Designing a nanobody against regulatory protein MgsR

An aspartate on a helix of regulatory protein MgsR lay among the nonpolar side chains and other acidic residues of the site considered here. No affinity was measured, and all structures and outcomes were computed predictions.

The target sequence was: MSYIFLQYPKCSTCKKAQNWLNWNKVSYESRHIVDETPSIDELTTWIEKSGLPVEKFFNSNGIVYKNMGLKDKLPEMSKEEKIDLLSTNGMLIKRPIFVSDNLVLIGFKEADWKKILEL

The starting nanobody was: QVQLQESGGGLVQAGGSLRLSCAASAAISSINAMGWYRQAPGKERAAAAAAVGGYSFPAADSVKGRFTISRDNAKNTVYLQMNSLKPEDTAVYYCAAGIRTGGGLAYWGQGTQVTVSS

Residues were numbered sequentially along each chain, without an antibody scheme. The aspartate was target D84, and the binder met it through all three CDR loops. Each step mutated the reference, the best design so far, and was compared with it.

The first step was N32->H in CDR1, where the asparagine rested against target I40 and D84. The design ranked worse. Histidine kept D84 but lost I40, perhaps because its rigid ring fitted this spot less easily.

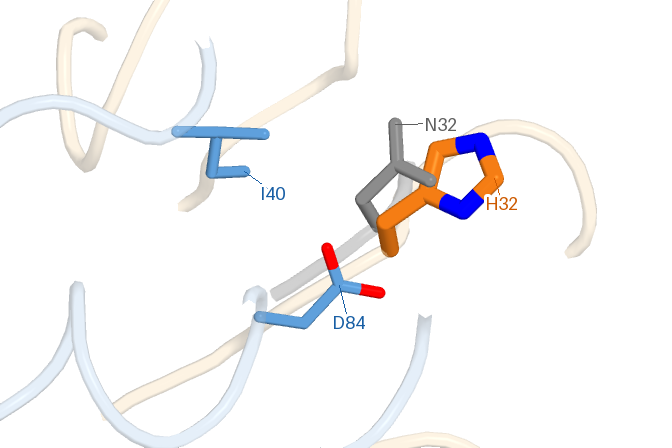
N32->H beside target I40 and D84, with the old side chain gray, the new one orange and target residues blue. Only one of the repeated predictions is pictured each time, with dashes for its possible hydrogen bonds; a bond that most other predictions lack is treated as absent in the text.

Next came N32->Q + Y55->F. Besides N32, this altered a CDR2 tyrosine that lay against target E76, M77 and E81 and hydrogen-bonded to the E76 backbone. The ranking stayed about level, and the reference stood. Phenylalanine kept the packing without the bond, suggesting that the hydroxyl was dispensable. Glutamine lost I40 as histidine had, so that loss alone probably did not explain the previous result.

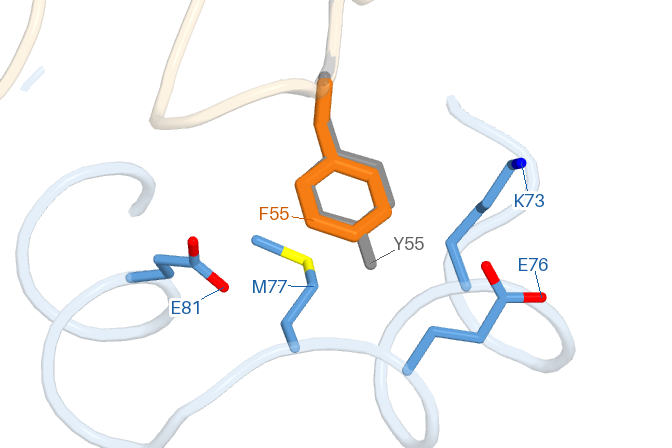
Y55->F with target K73, E76, M77 and E81.

F57->M replaced a CDR2 ring nestled among target M68, L70, K73, M77 and L85. This design ranked far worse, and no reliable binding arrangement was predicted. Methionine is also hydrophobic, but its slim, flexible chain probably could not fill this patch as a broad ring did.

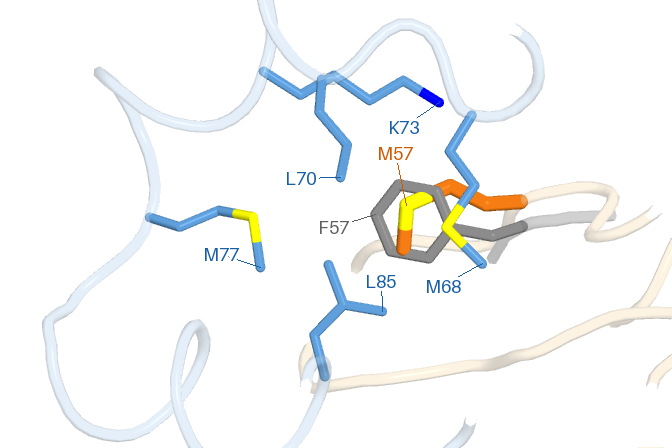
F57->M among target M68, L70, K73, M77 and L85.

In CDR3, A106->R changed an alanine with no lasting target contact. It ranked better and became the reference. Arginine lay against target T88 and hydrogen-bonded to the S87 backbone, so its extra reach may have helped.

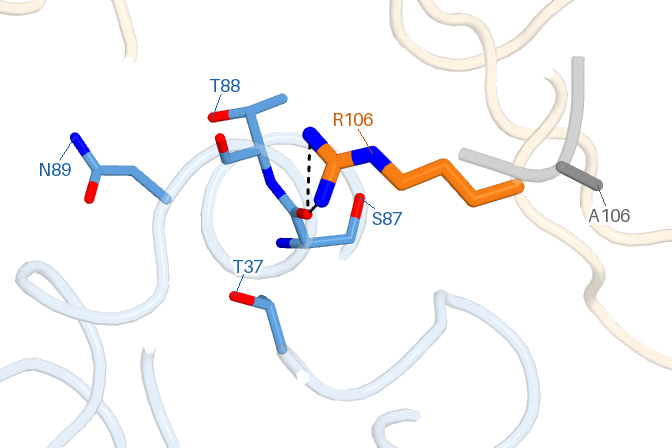
A106->R near target T37, S87, T88 and N89.

R100->H altered a CDR3 arginine that leaned on target I40 and E80, hydrogen-bonded to the E80 backbone and formed a salt bridge with D84. The variant ranked lower. Histidine kept I40 and found a hydrogen bond to D41, but lost E80 and D84. Shorter and mostly uncharged, it seemed a poor partner for these acids.

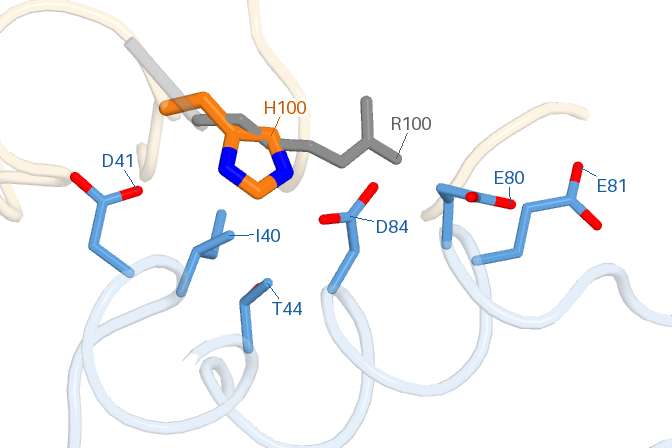
R100->H with target I40, D41, T44, E80, E81 and D84.

The neighboring mutation, T101->G, removed a side chain that had no steady hold on the target. The result ranked higher and was carried forward. The backbones of binder G101 and G102 now hydrogen-bonded to target D41. Glycine allows conformations that threonine resists, which likely let the loop turn its amides toward the carboxylate.

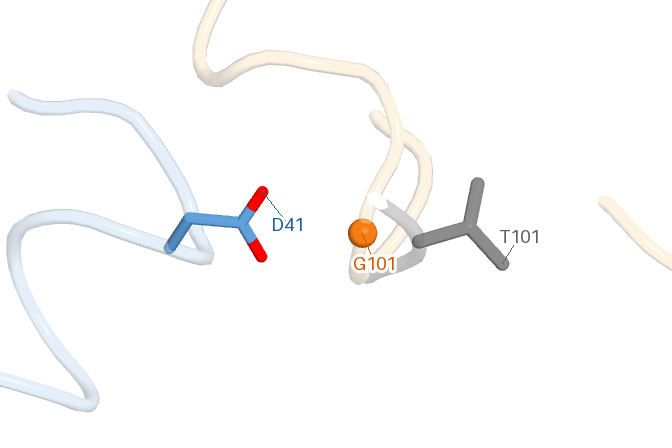
T101->G beside target D41.

R100->N again replaced the arginine spanning target I40, E80 and D84. It ranked far lower. Asparagine retained only I40, and the bonds from binder G102 to target D41 and binder R106 to target S87 vanished too. New packing by binder V52 and L105 did not compensate. Losing the salt bridge may have unsettled the wider loop.

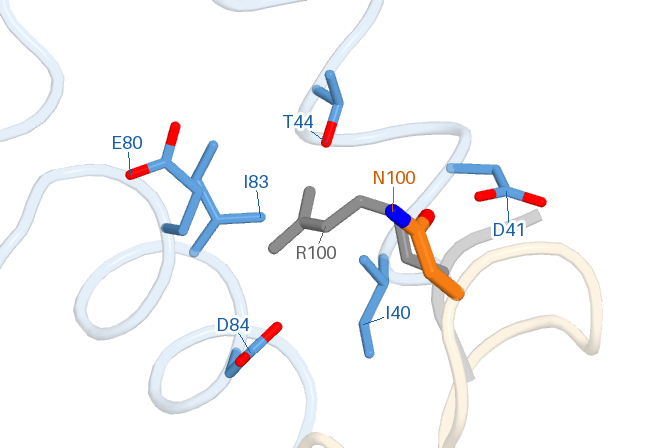
R100->N with target I40, D41, T44, E80, I83 and D84.

With R106->V, the mutation fell on the arginine bonded to the backbone of target S87. The design ranked about the same, and R106 was retained. Valine made no persistent contact, while the backbone of binder G103 gained a bond to target D41. That may have offset the loss, but the S87 bond evidently was not essential.

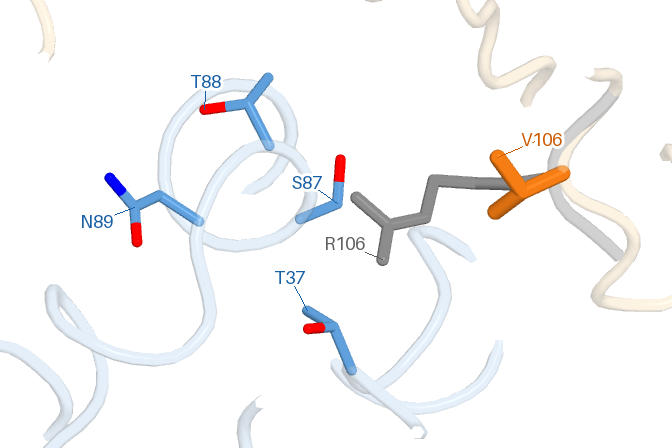
R106->V near target T37, S87, T88 and N89.

P58->E changed a CDR2 proline that only grazed target N67 and M68. The ranking was essentially unchanged, so proline stayed. Glutamate merely brushed M68, and binder N32 slipped away from target I40. The added charge apparently found no partner at this edge of the interface.

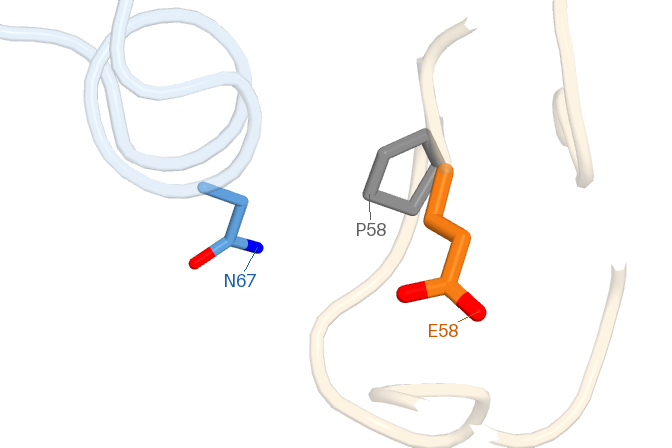
P58->E beside target N67.

I99->T + R106->A combined two CDR3 mutations. The isoleucine had lightly touched target I40 and D41, and the arginine had bonded to S87. Together they ranked worse. Threonine only skimmed I40, alanine had no stable contact, and binder G102 lost its bond to target D41. Restoring alanine may have undone the earlier gain, but the two effects could not be separated.

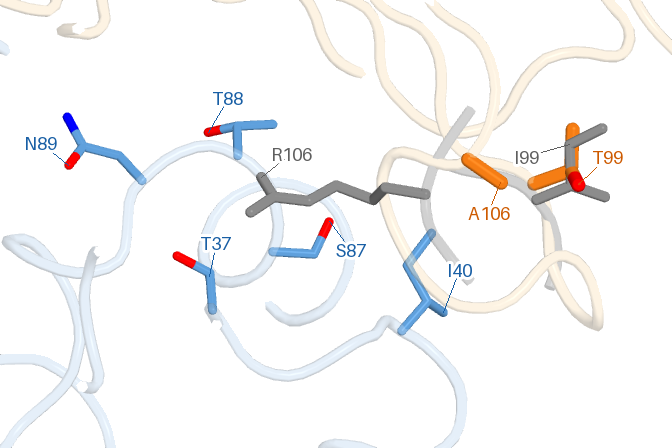
I99->T + R106->A with target T37, I40, S87, T88 and N89.

R100->V put a small branched side chain in place of the arginine that held target I40, E80 and D84. This ranked below the reference. Valine made only glancing contact with I40 and D41, although binder V52 gained contact with target E81. A nonpolar group seemingly could not replace the long reach and positive charge.

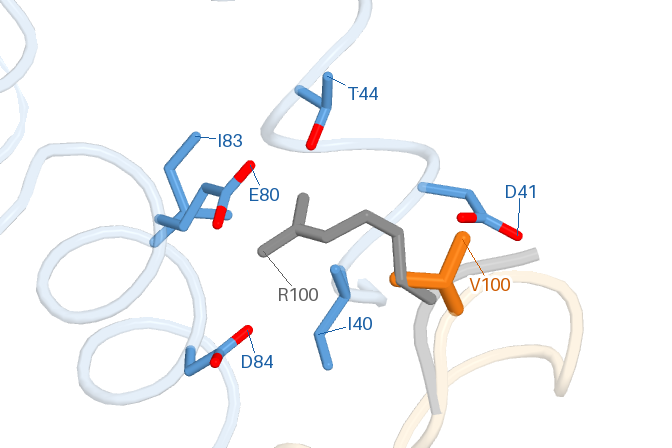
R100->V with target I40, D41, T44, E80, I83 and D84.

Y55->S + R100->D changed both the tyrosine lying on target M77 and E81 and bonded to E76, and the arginine paired with D84. The pair ranked far worse, and the model could not place the binder with confidence. Serine removed an aromatic surface, while aspartate would bring negative charge toward target E80 and D84. Either or both could have been responsible.

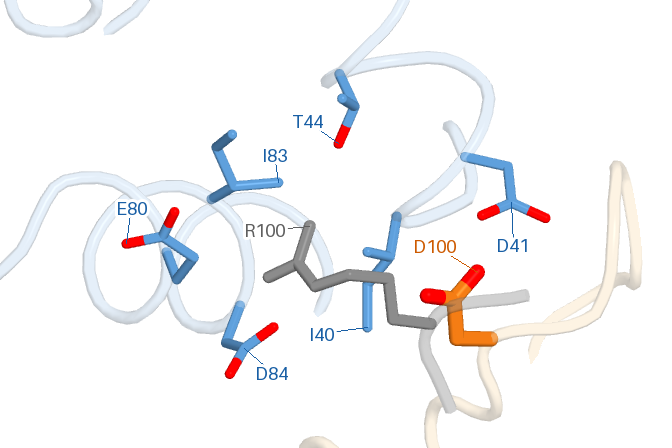
R100->D with target I40, D41, T44, E80, I83 and D84.

A50->L enlarged a CDR2 alanine that sat against target T88. The design ranked much lower. Leucine reached M68 as well as T88, but the binder shifted. Despite new contacts elsewhere, binder A33 left target D84, and framework Y37 lost its hydrogen bond to the target T88 backbone. There was probably too little room for leucine in the original orientation.

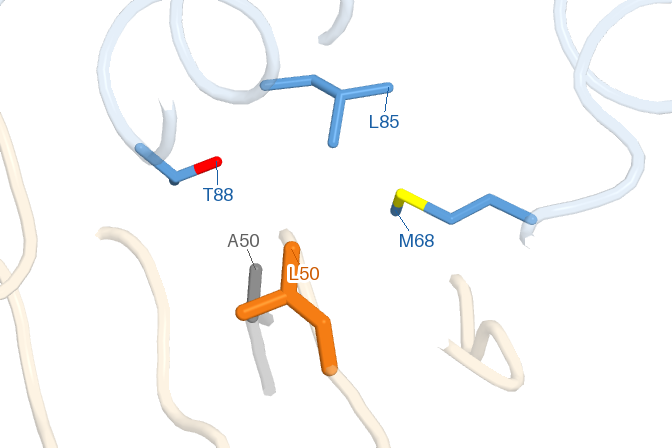
A50->L with target M68, L85 and T88.

P58->I returned to the proline at the fringe of target N67 and M68. It ranked better and gave a new reference. Isoleucine itself still touched them only faintly, but the backbone of binder A59 bonded to target N67, binder K64 bonded to the N67 backbone, and binder V52 met target E81. The benefit appeared indirect. Since glutamate had not helped, removing proline was not enough, and the branched side chain may have favored a useful backbone shape.

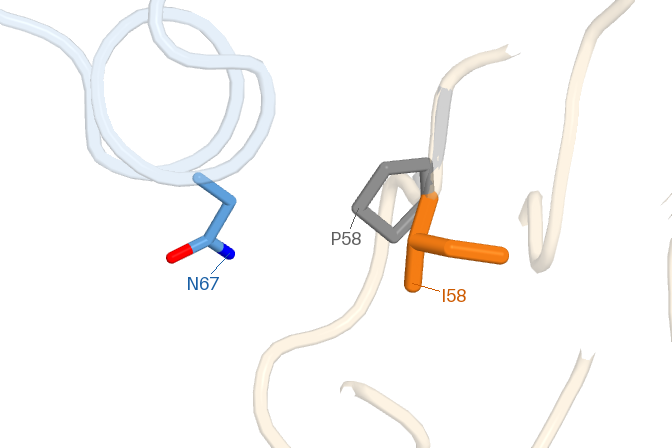
P58->I beside target N67.

R100->H was then tried on this reference, where arginine still engaged target I40, E80 and D84. Once more the design ranked lower. Histidine held only I40, and contact between binder N32 and target D84 did not make up for it. The missing salt bridge was again a likely cause.

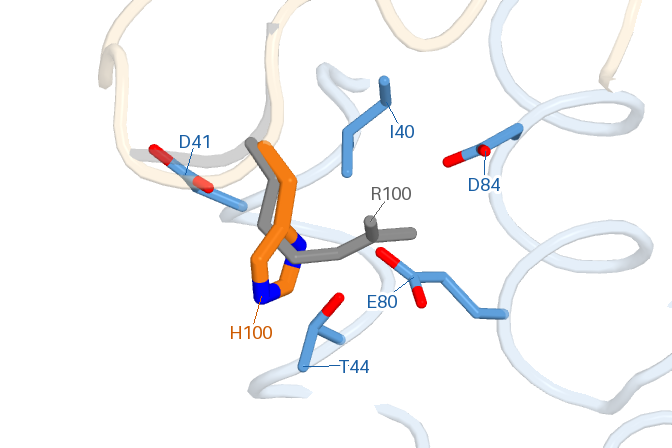
R100->H with target I40, D41, T44, E80 and D84.

M34->W + Y55->W altered a CDR1 methionine that just brushed target T88, along with the tyrosine that now lay on K73, M77 and E81 and bonded to the E76 backbone. The combination ranked higher and was kept. W34 remained marginal to T88. W55 spread over K73, E76, M77 and E81 and hydrogen-bonded to E81, while the binder K64 bond to target N67 disappeared. The larger ring and its NH donor offered a plausible explanation, but neither mutation was tested alone.

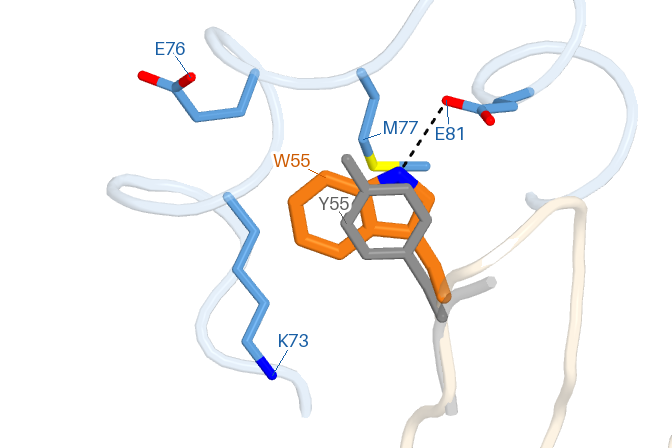
Y55->W with target K73, E76, M77 and E81.

The best design carried M34->W + Y55->W + P58->I + T101->G + A106->R. It ranked far better than the start, and its interface was predicted with confidence.

Its sequence was: QVQLQESGGGLVQAGGSLRLSCAASAAISSINAWGWYRQAPGKERAAAAAAVGGWSFIAADSVKGRFTISRDNAKNTVYLQMNSLKPEDTAVYYCAAGIRGGGGLRYWGQGTQVTVSS

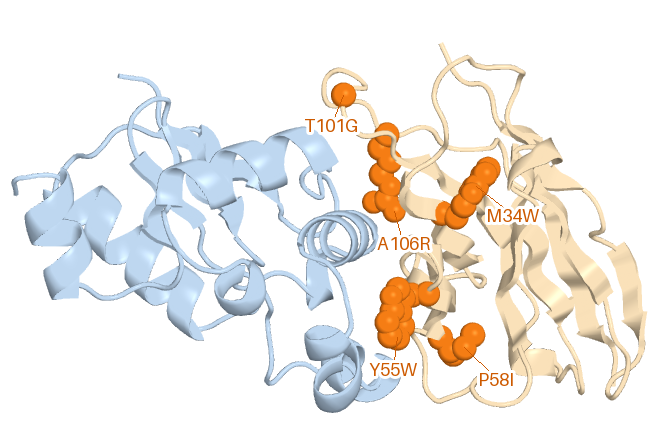
The whole final complex, with the target pale blue, the binder pale orange and side chains that differ from the start as orange spheres.

The predictions favored a binder that served both the acidic and the nonpolar parts of this site. Arginine at binder position 100 paired with target D84, and every replacement ranked lower. Glycine at 101 let the CDR3 backbone approach target D41. Phenylalanine at 57 filled the patch around target M68, L70, M77 and L85, while an aromatic ring at 55, tryptophan in the best design, covered target M77 and E81. Small alanine at 50 suited the close approach to target T88. At the edges, isoleucine was preferred at 58, and arginine at 106 outranked alanine, though valine did about as well as arginine. The changes to avoid, by these predictions, were losing the long positive side chain at 100, giving up the ring at 57, adding bulk at 50 and placing histidine at 32.